Antibody variants against the Act minimal PKS acyl carrier protein

The surface covered by the antibody took in the target's extended N-terminus, parts of several helices and the C-terminal tail, a mixture of hydrophobic, polar and charged side chains. The target was the Act minimal polyketide synthase (PKS) acyl carrier protein from Actinomycetes, and the binder was an Fv with heavy and light variable domains. Every structure and every statement about binding here came from computational prediction, not from measurement.

Target sequence: MITLTITDFGRIVESCVGTGNVAALDTAALDTEFADLGIDSLAVYEIVTRLQDELGVRISDDEIERLTTPRALIAFVNEGLAADV

Starting antibody: VH: QVQLQESGPGLVEPSGTLSLTCAVSGGSIESGYVLTWVRQTPGTGLEWIGEILSDGKTAYNPSLKSRVTISVDKSKNQFSLKLSSVIAADTAAYYCARGYELDPEELYWGQGTLVTVSS VL: DIQMTQSPSSLSASVGDRVSITCRASQNIHGYLNWYQQKPGKAPKLLINAASSLLSGVPSRVSGSGSGTDFTLTISSLQSEDFATYYCQQYLRNPLTFGQGTKVEIK

Co-folded model of the target and the binder:
């Protein structure tokens, strides 16, 4: 099964918002809301677009709105990858 | 400390069923964990057999898909591999692993067990 | 299936040498690549996730680079404990696939 890790997610975040523009993503950051990490809604949209492009997953606008933490988004993506095997 | 240990018969007759169990101690096998079987031979190297997720969904290597079943026994904190209709080419070291979908540091392997398919 | 091809199949080097192992994917895997080290009689040990990110406890002389189809594992100053076989592994698409391995012999 394809597994998006927090390290993969961090790479994608850095590519979208630039190195050093957000706090380092670690296990404590998994449950911190994107806004509190310095990742605004436009940046979240760019991150989601990159995830869809690289992994072939689909994430609706409603899902983007409710998936407000790294853990929630990563888990949603990984669940979608398993379903489409 | 999380530890994984494979167990099962080391010798299986051709056309029989290879059956292995992975016991997990010191950690959970539920909620976000990915439970995996991998095998290794000198000739074919490392080969991913398949996995089972915490919601029970499985994914199998297409080369083995018709013969493989991976399952979980939550009450024993164990997961299992069954490979039916075995042939000599199924002789390998079999490893179980538990990964966590979010954190690559949470990857733990068993020590491996050799299974020989011999008439 | 995504085929992973490593080069070389084996190498010999002295302590202190710089060693590089290459891994080529048959199609674009972006950065979804792991590197493992395996010593005889042991399970593989994950060294690098996401092409370049070192796991805890991995010495800084080990590094990974590359994206797309071409990846490199580098050990900048080989030590005796680096004697092992190294595998790359893609995790973009099922089935997950490994390179055939590179045996590093120190002498």
């Amino acid at each position: 099964m394809i597994t998006l890790t927090i390290t993969d997610f961090g790479r994608i975040v850095e590519s979208c918002v630039g190195t050093g523009n957000v706090a380092a993503l670690d296990t404590a950051a998994l449950d911190t809301e994107f806004a509190d990490l310095g990742i605004d809604s436009l940046a979240v949209y760019e991150i989601v677009t990159r995830l869809q492009d690289e992994l072939g997953v689909r994430i609706s606008d409603d899902e983007i709105e409710r998936l407000t933490t790294p853990r929630a988004l990563i888990a949603f993506v990984n669940e979608g990858l398993a379903a489409d095997v | 400390q999380v530890q994984l240990q494979e167990s099962g018969p080391g010798l299986v007759e051709p056309s029989g069923t290879l059956s292995l169990t992975c016991a997990v101690s010191g950690g959970s096998i539920e909620s976000g964990y990915v439970l995996t079987w991998v095998r290794q031979t000198p000739g074919t190297g490392l080969e991913w057999i398949g996995e089972i997720l915490s919601d029970g969904k499985t994914a199998y290597n297409p080369s083995l898909k018709s013969r493989v079943t991976i399952s979980v026994d939550k009450s024993k904190n164990q997961f299992s591999l069954k490979l039916s209709s075995v042939i000599a080419a199924d002789t390998a070291a079999y490893y179980c692993a538990r990964g966590y979908e979010l954190d690559p540091e949470e990857l733990y392997w068993g020590q491996g067990t050799l299974v020989t398919v011999s008439s | 299936d995504i085929q992973m091809t490593q080069s070389p199949s084996s190498l010999s080097a002295s302590v202190g040498d710089r060693v590089s192992i290459t891994c080529r994917a048959s199609q674009n895997i972006h950065g979804y690549l792991n590197w493992y080290q395996q010593k005889p009689g042991k399970a593989p040990k994950l060294l690098i996730n996401a092409a370049s990110s070192l796991l805890s406890g991995v010495p800084s002389r080990v590094s990974g680079s590359g994206s797309g189809t071409d990846f490199t594992l580098t050990i900048s100053s080989l030590q005796s404990e680096d004697f092992a076989t190294y595998y790359c592994q893609q995790y973009l698409r099922n089935p997950l696939t490994f390179g055939q391995g590179t045996k590093v012999e120190i002498k």

Residues were numbered sequentially along each chain, not by an antibody numbering scheme. Antibody residues are labelled heavy or light, and unlabelled residues belong to the target. Each candidate was made from, and compared with, the best design so far, called the parent sequence.

The first candidate was heavy Y100Q + light Y32G. Heavy Tyr100 in CDR-H3 had hydrogen-bonded to Arg71, while light Tyr32 in CDR-L1 had rested against Asp8, Glu54 and Leu55 and hydrogen-bonded to Glu54. By the model, this candidate was far less likely to bind, and it was dropped. No reliable bound structure emerged. Glycine could replace neither the ring nor the hydroxyl of light Tyr32, a plausible cause, although the two changes were not separated.

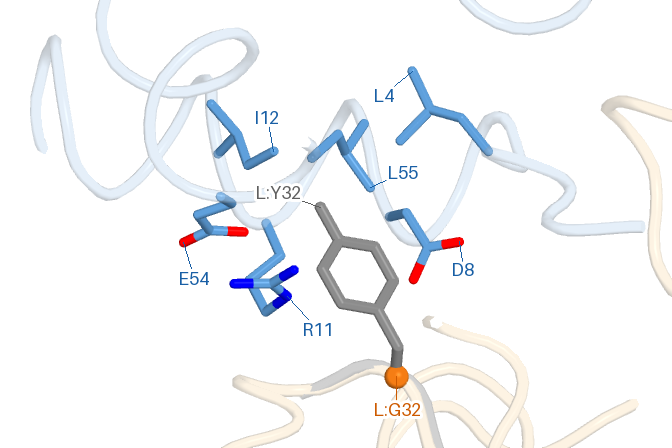
Light Y32G overlaid on the parent's pose near Asp8, Glu54 and Leu55, with the old side chain in gray, the new one in orange and target residues in blue. Throughout, dashed lines are the polar contacts of just the one model drawn; only those that persist from model to model count as bonds in the text.

Light L96A shortened a CDR-L3 leucine that had lain against Met1. Predicted affinity was essentially unchanged, and the parent sequence stayed. The alanine touched Ile2 instead, and light Tyr32 gained a hydrogen bond to Arg11. The full bulk of leucine appeared unnecessary here.

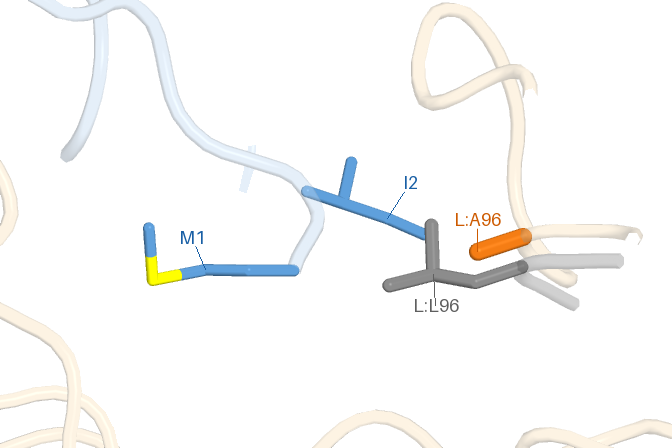
Light L96A with Met1 and Ile2.

Light L96Y put an aromatic ring in place of the same leucine beside Met1. This change was expected to reduce affinity sharply and was rejected. The model could not place the antibody with confidence. Since alanine had been tolerated, the likeliest explanation was too little room for tyrosine beside the target's N-terminus.

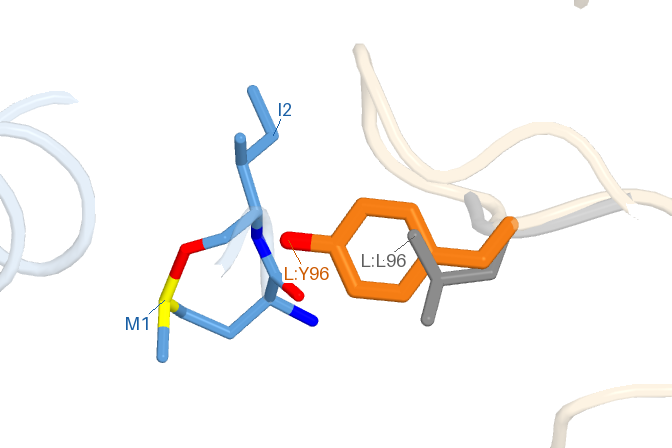
Light L96Y superimposed on the parent's pose, with Met1 and Ile2.

In CDR-L2, light S53T added a methyl group to a serine that had only grazed Thr7. The candidate was about as likely to bind as the parent sequence, by the model, and was not kept. Threonine made fuller contact with Thr7, but that small patch apparently counted for little.

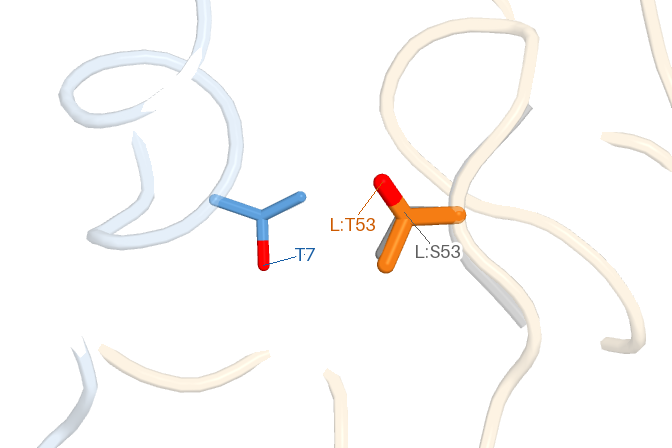
Light S53T next to Thr7.

Next came heavy D55W + light Y32H + light Y91F. Heavy Asp55 in CDR-H2 had sat near the like-charged Glu79, and light Tyr32 had contacted Asp8, Glu54 and Leu55. Light Tyr91 in CDR-L3 had packed against Thr3 and Asp8 and hydrogen-bonded to Asp8. A large reduction in affinity was expected, and the set was discarded. It gave no dependable pose. Both light changes removed hydroxyls that had bonded to target acids, which may have mattered, but the bulky tryptophan could also have been responsible.

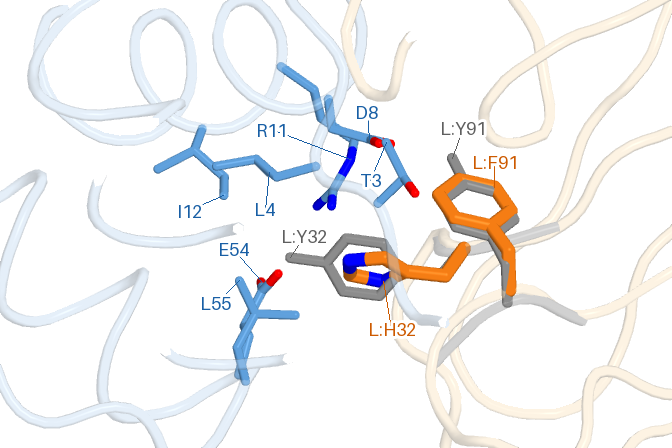
Light Y32H + light Y91F laid over the parent's pose, with Thr3, Asp8, Glu54 and Leu55.

Heavy G99A altered a CDR-H3 glycine that had no consistent contact with the target. The change was expected to enhance affinity, and this candidate became the parent sequence. Alanine made no consistent contact at this stage either, though light Tyr32 gained a hydrogen bond to Arg11. That bond had also appeared with light L96A without benefit, so the contacts did not explain the gain. Alanine may have steadied the loop by restricting its backbone.

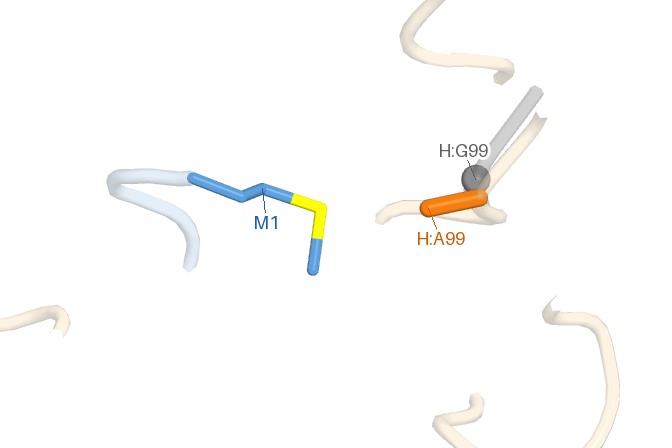
Heavy G99A and the target's Met1.

Heavy E101Q + light H30Y followed. In the parent sequence, heavy Glu101 in CDR-H3 had touched Thr3, and light His30 in CDR-L1 had touched Glu54. The model made this candidate more likely to bind, and both changes were carried forward. Each new residue kept the same partner. Removing a negative charge may have suited this acidic target, and tyrosine may have covered Glu54 better, but neither change was tested alone.

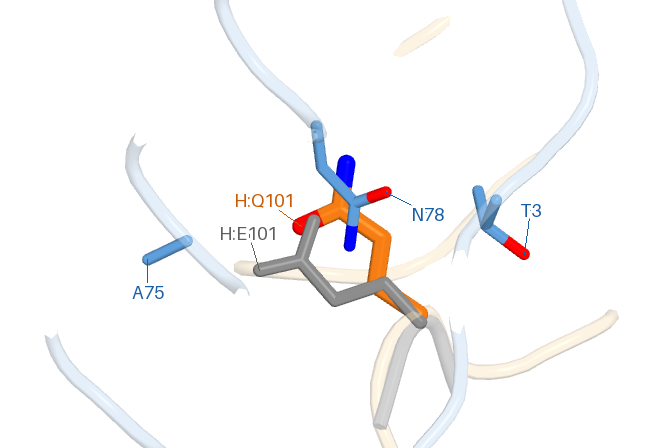
Heavy E101Q with Thr3, Ala75 and Asn78.

Heavy Q101H replaced the new glutamine, which had lain against Thr3. Affinity was expected to fall, so glutamine was retained. Histidine contacted Ala75 and Asn78 and made a backbone hydrogen bond to Asn78, while light Tyr91 picked up contact with Thr3. These additions did not account for the decline; the rigid ring perhaps fitted less comfortably than a flexible amide.

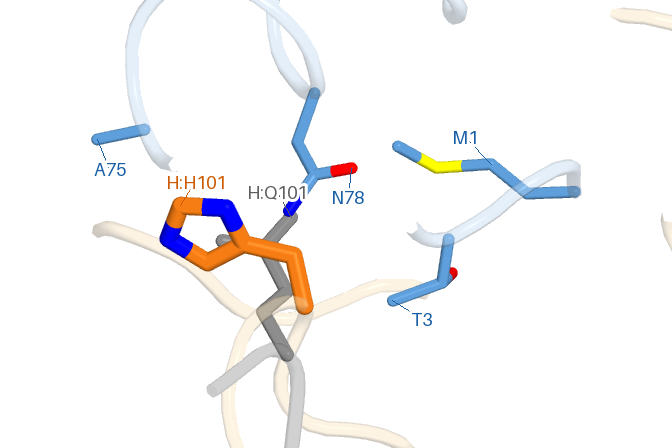
Heavy Q101H among Met1, Thr3, Ala75 and Asn78.

Another candidate combined heavy D55S + heavy L102I + light L96A. In this parent sequence, heavy Asp55 had no lasting contact and light Leu96 only brushed Ile2. Heavy Leu102 in CDR-H3 had nestled against Leu30, Arg71 and Ile74, with a backbone-to-backbone hydrogen bond to Ile6. Together the changes were expected to enhance affinity, and all were adopted.

Heavy Ile102 kept the leucine's contacts and also packed against Ile6, and light Ala96 touched Met1. Heavy Ser55 hydrogen-bonded to Glu79, which also gained contact with heavy Leu53 and a salt bridge with heavy Lys57. Heavy Glu51 lost contact with Met1, and heavy Gln101 with Thr3. Fuller hydrophobic packing and the removal of an acid near Glu79 were both plausible benefits, but this candidate could not distinguish them.

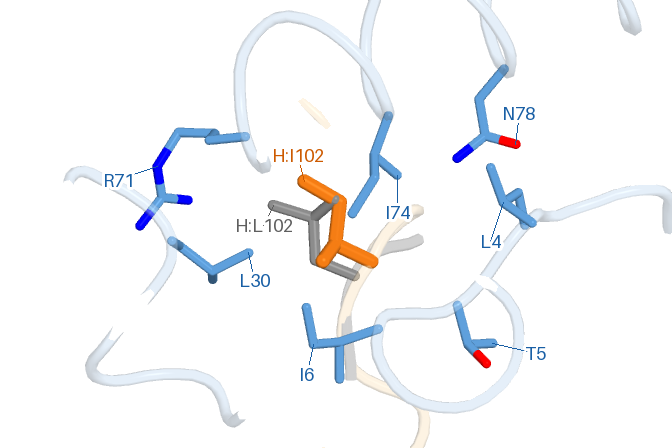
Heavy L102I surrounded by Ile6, Leu30, Arg71 and Ile74.

Heavy I102E introduced a charge where isoleucine had packed against Ile6, Leu30, Arg71 and Ile74. No clear shift in affinity was expected, and isoleucine stayed. Glutamate preserved the backbone bond to Ile6 and the contacts with Leu30 and Ile74, and formed a salt bridge with Arg71. The packing against Ile6 disappeared, as did the bond from heavy Gln101 to Asn78, while heavy Trp48 and heavy Glu51 engaged Ile2. The salt bridge may have offset the losses.

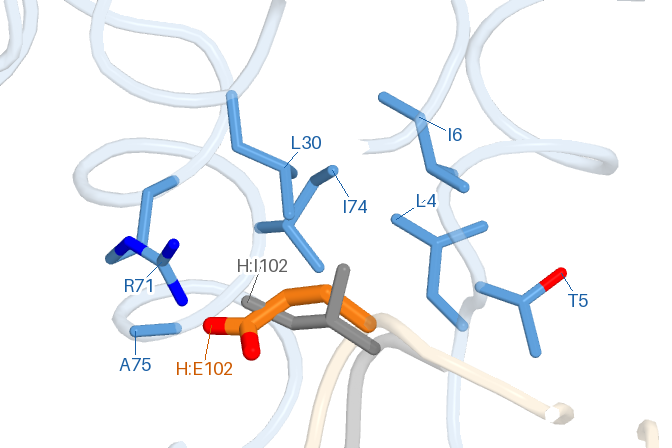
Heavy I102E with Ile6, Leu30, Arg71 and Ile74.

In heavy E51W + light Y91T, the CDR-H2 glutamate had been in marginal contact with Met1 and Ile2, and the tyrosine had met Thr3 and hydrogen-bonded to Asp8. Binding was much less likely, by the model, and the pair was set aside. No trustworthy complex was obtained. Tryptophan may have crowded the N-terminus, threonine may have been too short to reach Asp8, or both.

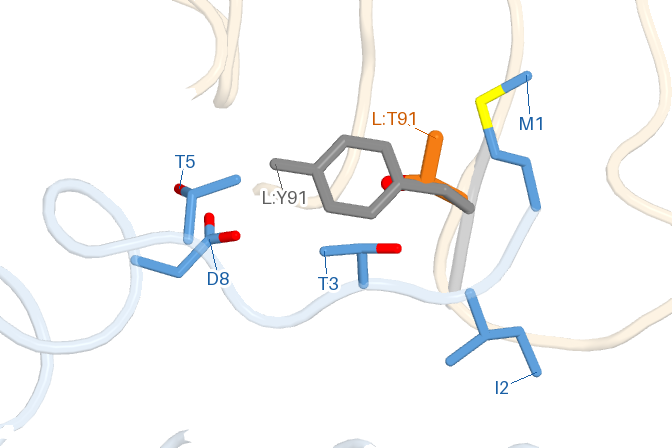
Light Y91T placed on the parent's pose, with Thr3, Thr5 and Asp8.

Heavy Y100D exchanged the tyrosine that had hydrogen-bonded to Arg71 for a short acid. It was expected to enhance affinity and entered the parent sequence. Aspartate had no stable target contact. Light Arg93 gained a hydrogen bond to the Glu54 backbone, while heavy Lys57 lost its packing and salt bridge with Glu79, and heavy Gln101 its packing against Asn78. The contacts offered no clear explanation, though an effect on loop shape was possible. The result suggested that light Y32G had been the more damaging change in the first candidate.

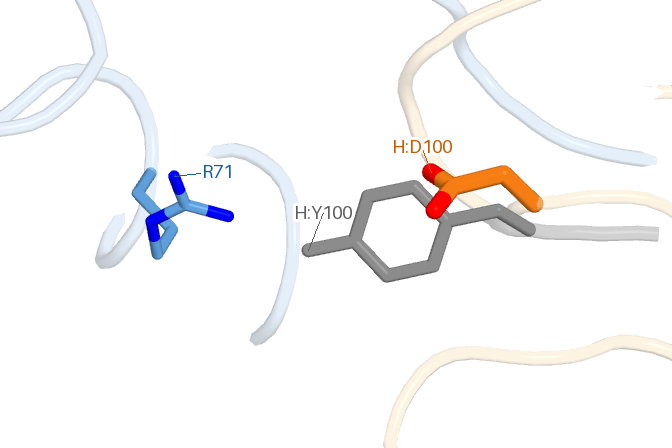
Heavy Y100D and Arg71.

Light N94W enlarged a CDR-L3 asparagine that had touched Ile2. The model found binding neither more nor less likely, and the change was not taken up. Tryptophan kept that contact, reached Leu81 and Val85, and hydrogen-bonded to the Leu81 backbone. Contacts with a possibly mobile tail may have been worth little.

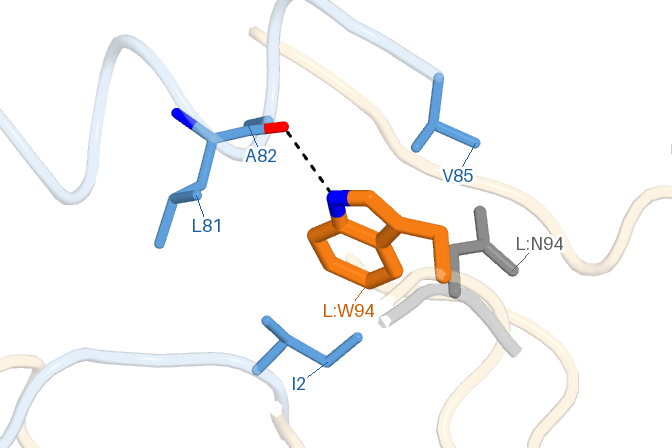
Light N94W with Ile2, Leu81 and Val85.

Heavy E51D shortened the glutamate, which by then hydrogen-bonded to the Ile2 backbone. Expected affinity held level, leaving the parent sequence in place. Aspartate lost that bond and lay against Met1, suggesting that the N-terminus could accommodate an acid of either length.

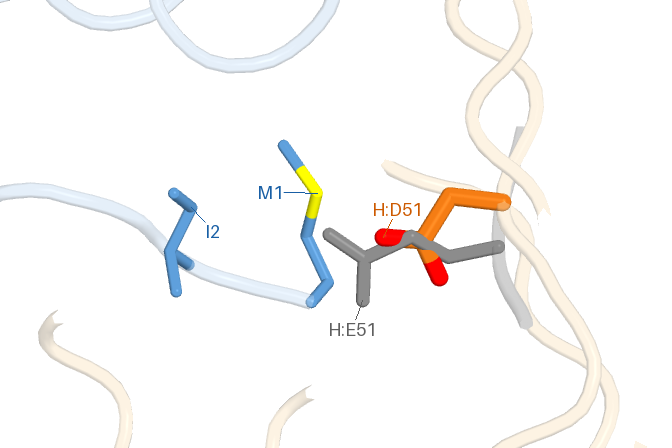
Heavy E51D beside Met1 and Ile2.

Light Y30W substituted a larger ring for the tyrosine resting on Glu54. By the model, the likelihood of binding was similar, and tyrosine was kept. Tryptophan also rested on Glu54, while light Arg93 lost its bond to that residue's backbone. Either ring seemed sufficient to cover this spot.

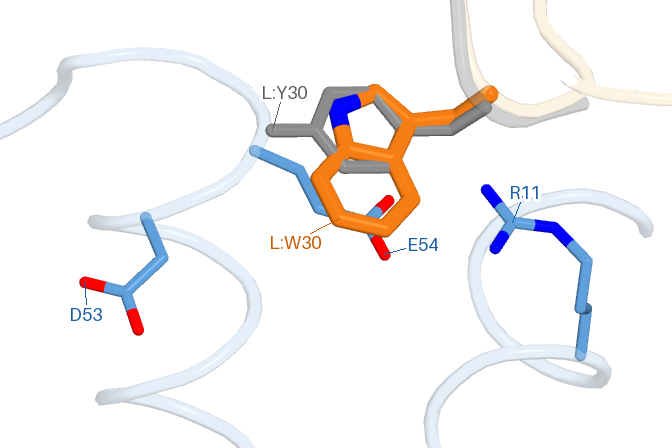
Light Y30W with Arg11, Asp53 and Glu54.

Heavy I102L restored the original leucine where isoleucine had contacted Ile6, Leu30, Arg71 and Ile74. The reversion was expected to reduce affinity and was rejected. Leucine kept the backbone bond and the other contacts but no longer packed against Ile6, and light Asn49 lost its packing against Thr5. Branching nearer the backbone probably let isoleucine fill the site better, whereas leucine, unlike glutamate, offered no salt bridge in compensation.

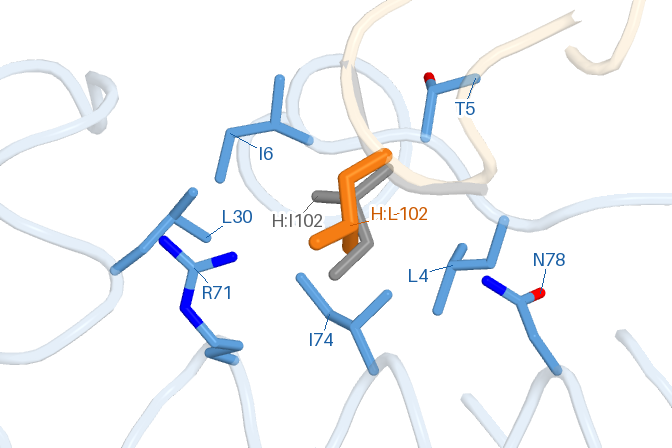
Heavy I102L with Thr5, Ile6, Leu30, Arg71 and Ile74.

Heavy K57L changed a CDR-H2 lysine that had hydrogen-bonded to the Glu79 backbone and touched Ala82. Affinity was expected to remain about the same, so lysine stayed. Leucine lay against Glu79, Ala82 and Ala83, apparently trading the polar bond for packing of similar value.

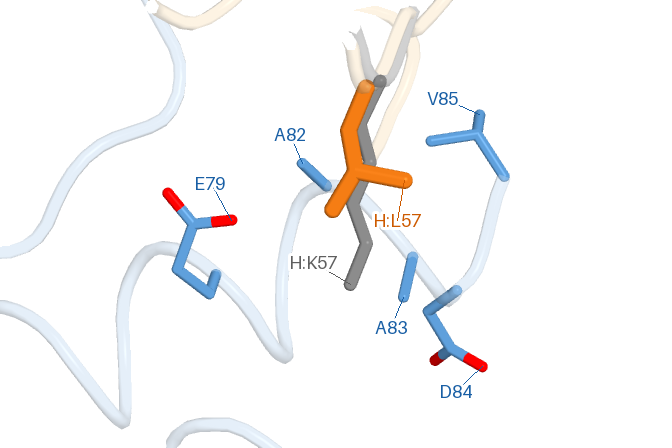
Heavy K57L with Glu79, Ala82 and Ala83.

The best design overall carried heavy D55S + G99A + Y100D + E101Q + L102I and light H30Y + L96A. By the model, it was far more likely to bind than the starting antibody, and its interface was predicted with confidence.

Final sequence: VH: QVQLQESGPGLVEPSGTLSLTCAVSGGSIESGYVLTWVRQTPGTGLEWIGEILSSGKTAYNPSLKSRVTISVDKSKNQFSLKLSSVIAADTAAYYCARADQIDPEELYWGQGTLVTVSS VL: DIQMTQSPSSLSASVGDRVSITCRASQNIYGYLNWYQQKPGKAPKLLINAASSLLSGVPSRVSGSGSGTDFTLTISSLQSEDFATYYCQQYLRNPATFGQGTKVEIK

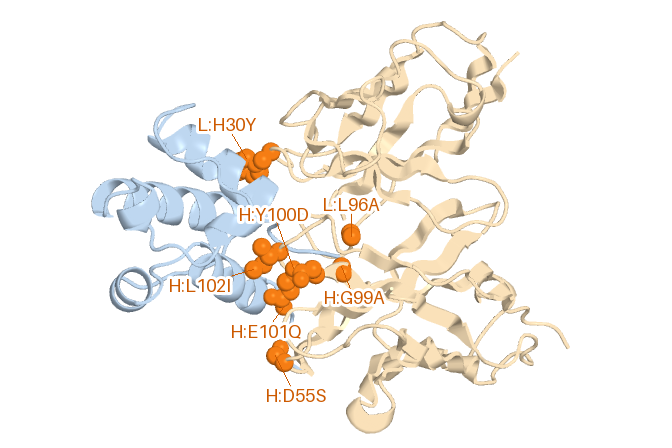
The whole final complex, with the target in pale blue, the antibody in pale orange and side chains that differ from the start as orange spheres.

The predictions favored an anchor at heavy position 102, bonded to the Ile6 backbone and set among Ile6, Leu30, Arg71 and Ile74. Isoleucine was preferred to leucine there, and glutamate paired with Arg71 did about as well as isoleucine. Around it, they favored alanine over glycine at heavy 99, aspartate over tyrosine at heavy 100, and glutamine over histidine at heavy 101. Serine at heavy 55, a neutral partner for Glu79, also belonged to the favored design, although it was never tested alone.

On the light chain, the predictions favored keeping tyrosines at 32 and 91, whose rings and hydroxyls met Glu54 and Asp8. Every candidate that altered either fared much worse, though always with other changes present. Tyrosine or tryptophan served at light 30. Near Met1 and Ile2, the model preferred alanine or leucine at light 96 and accepted either acid at heavy 51; large aromatics were best avoided at light 96 and possibly at heavy 51. Extra packing at light 53, light 94 or heavy 57 brought no predicted gain.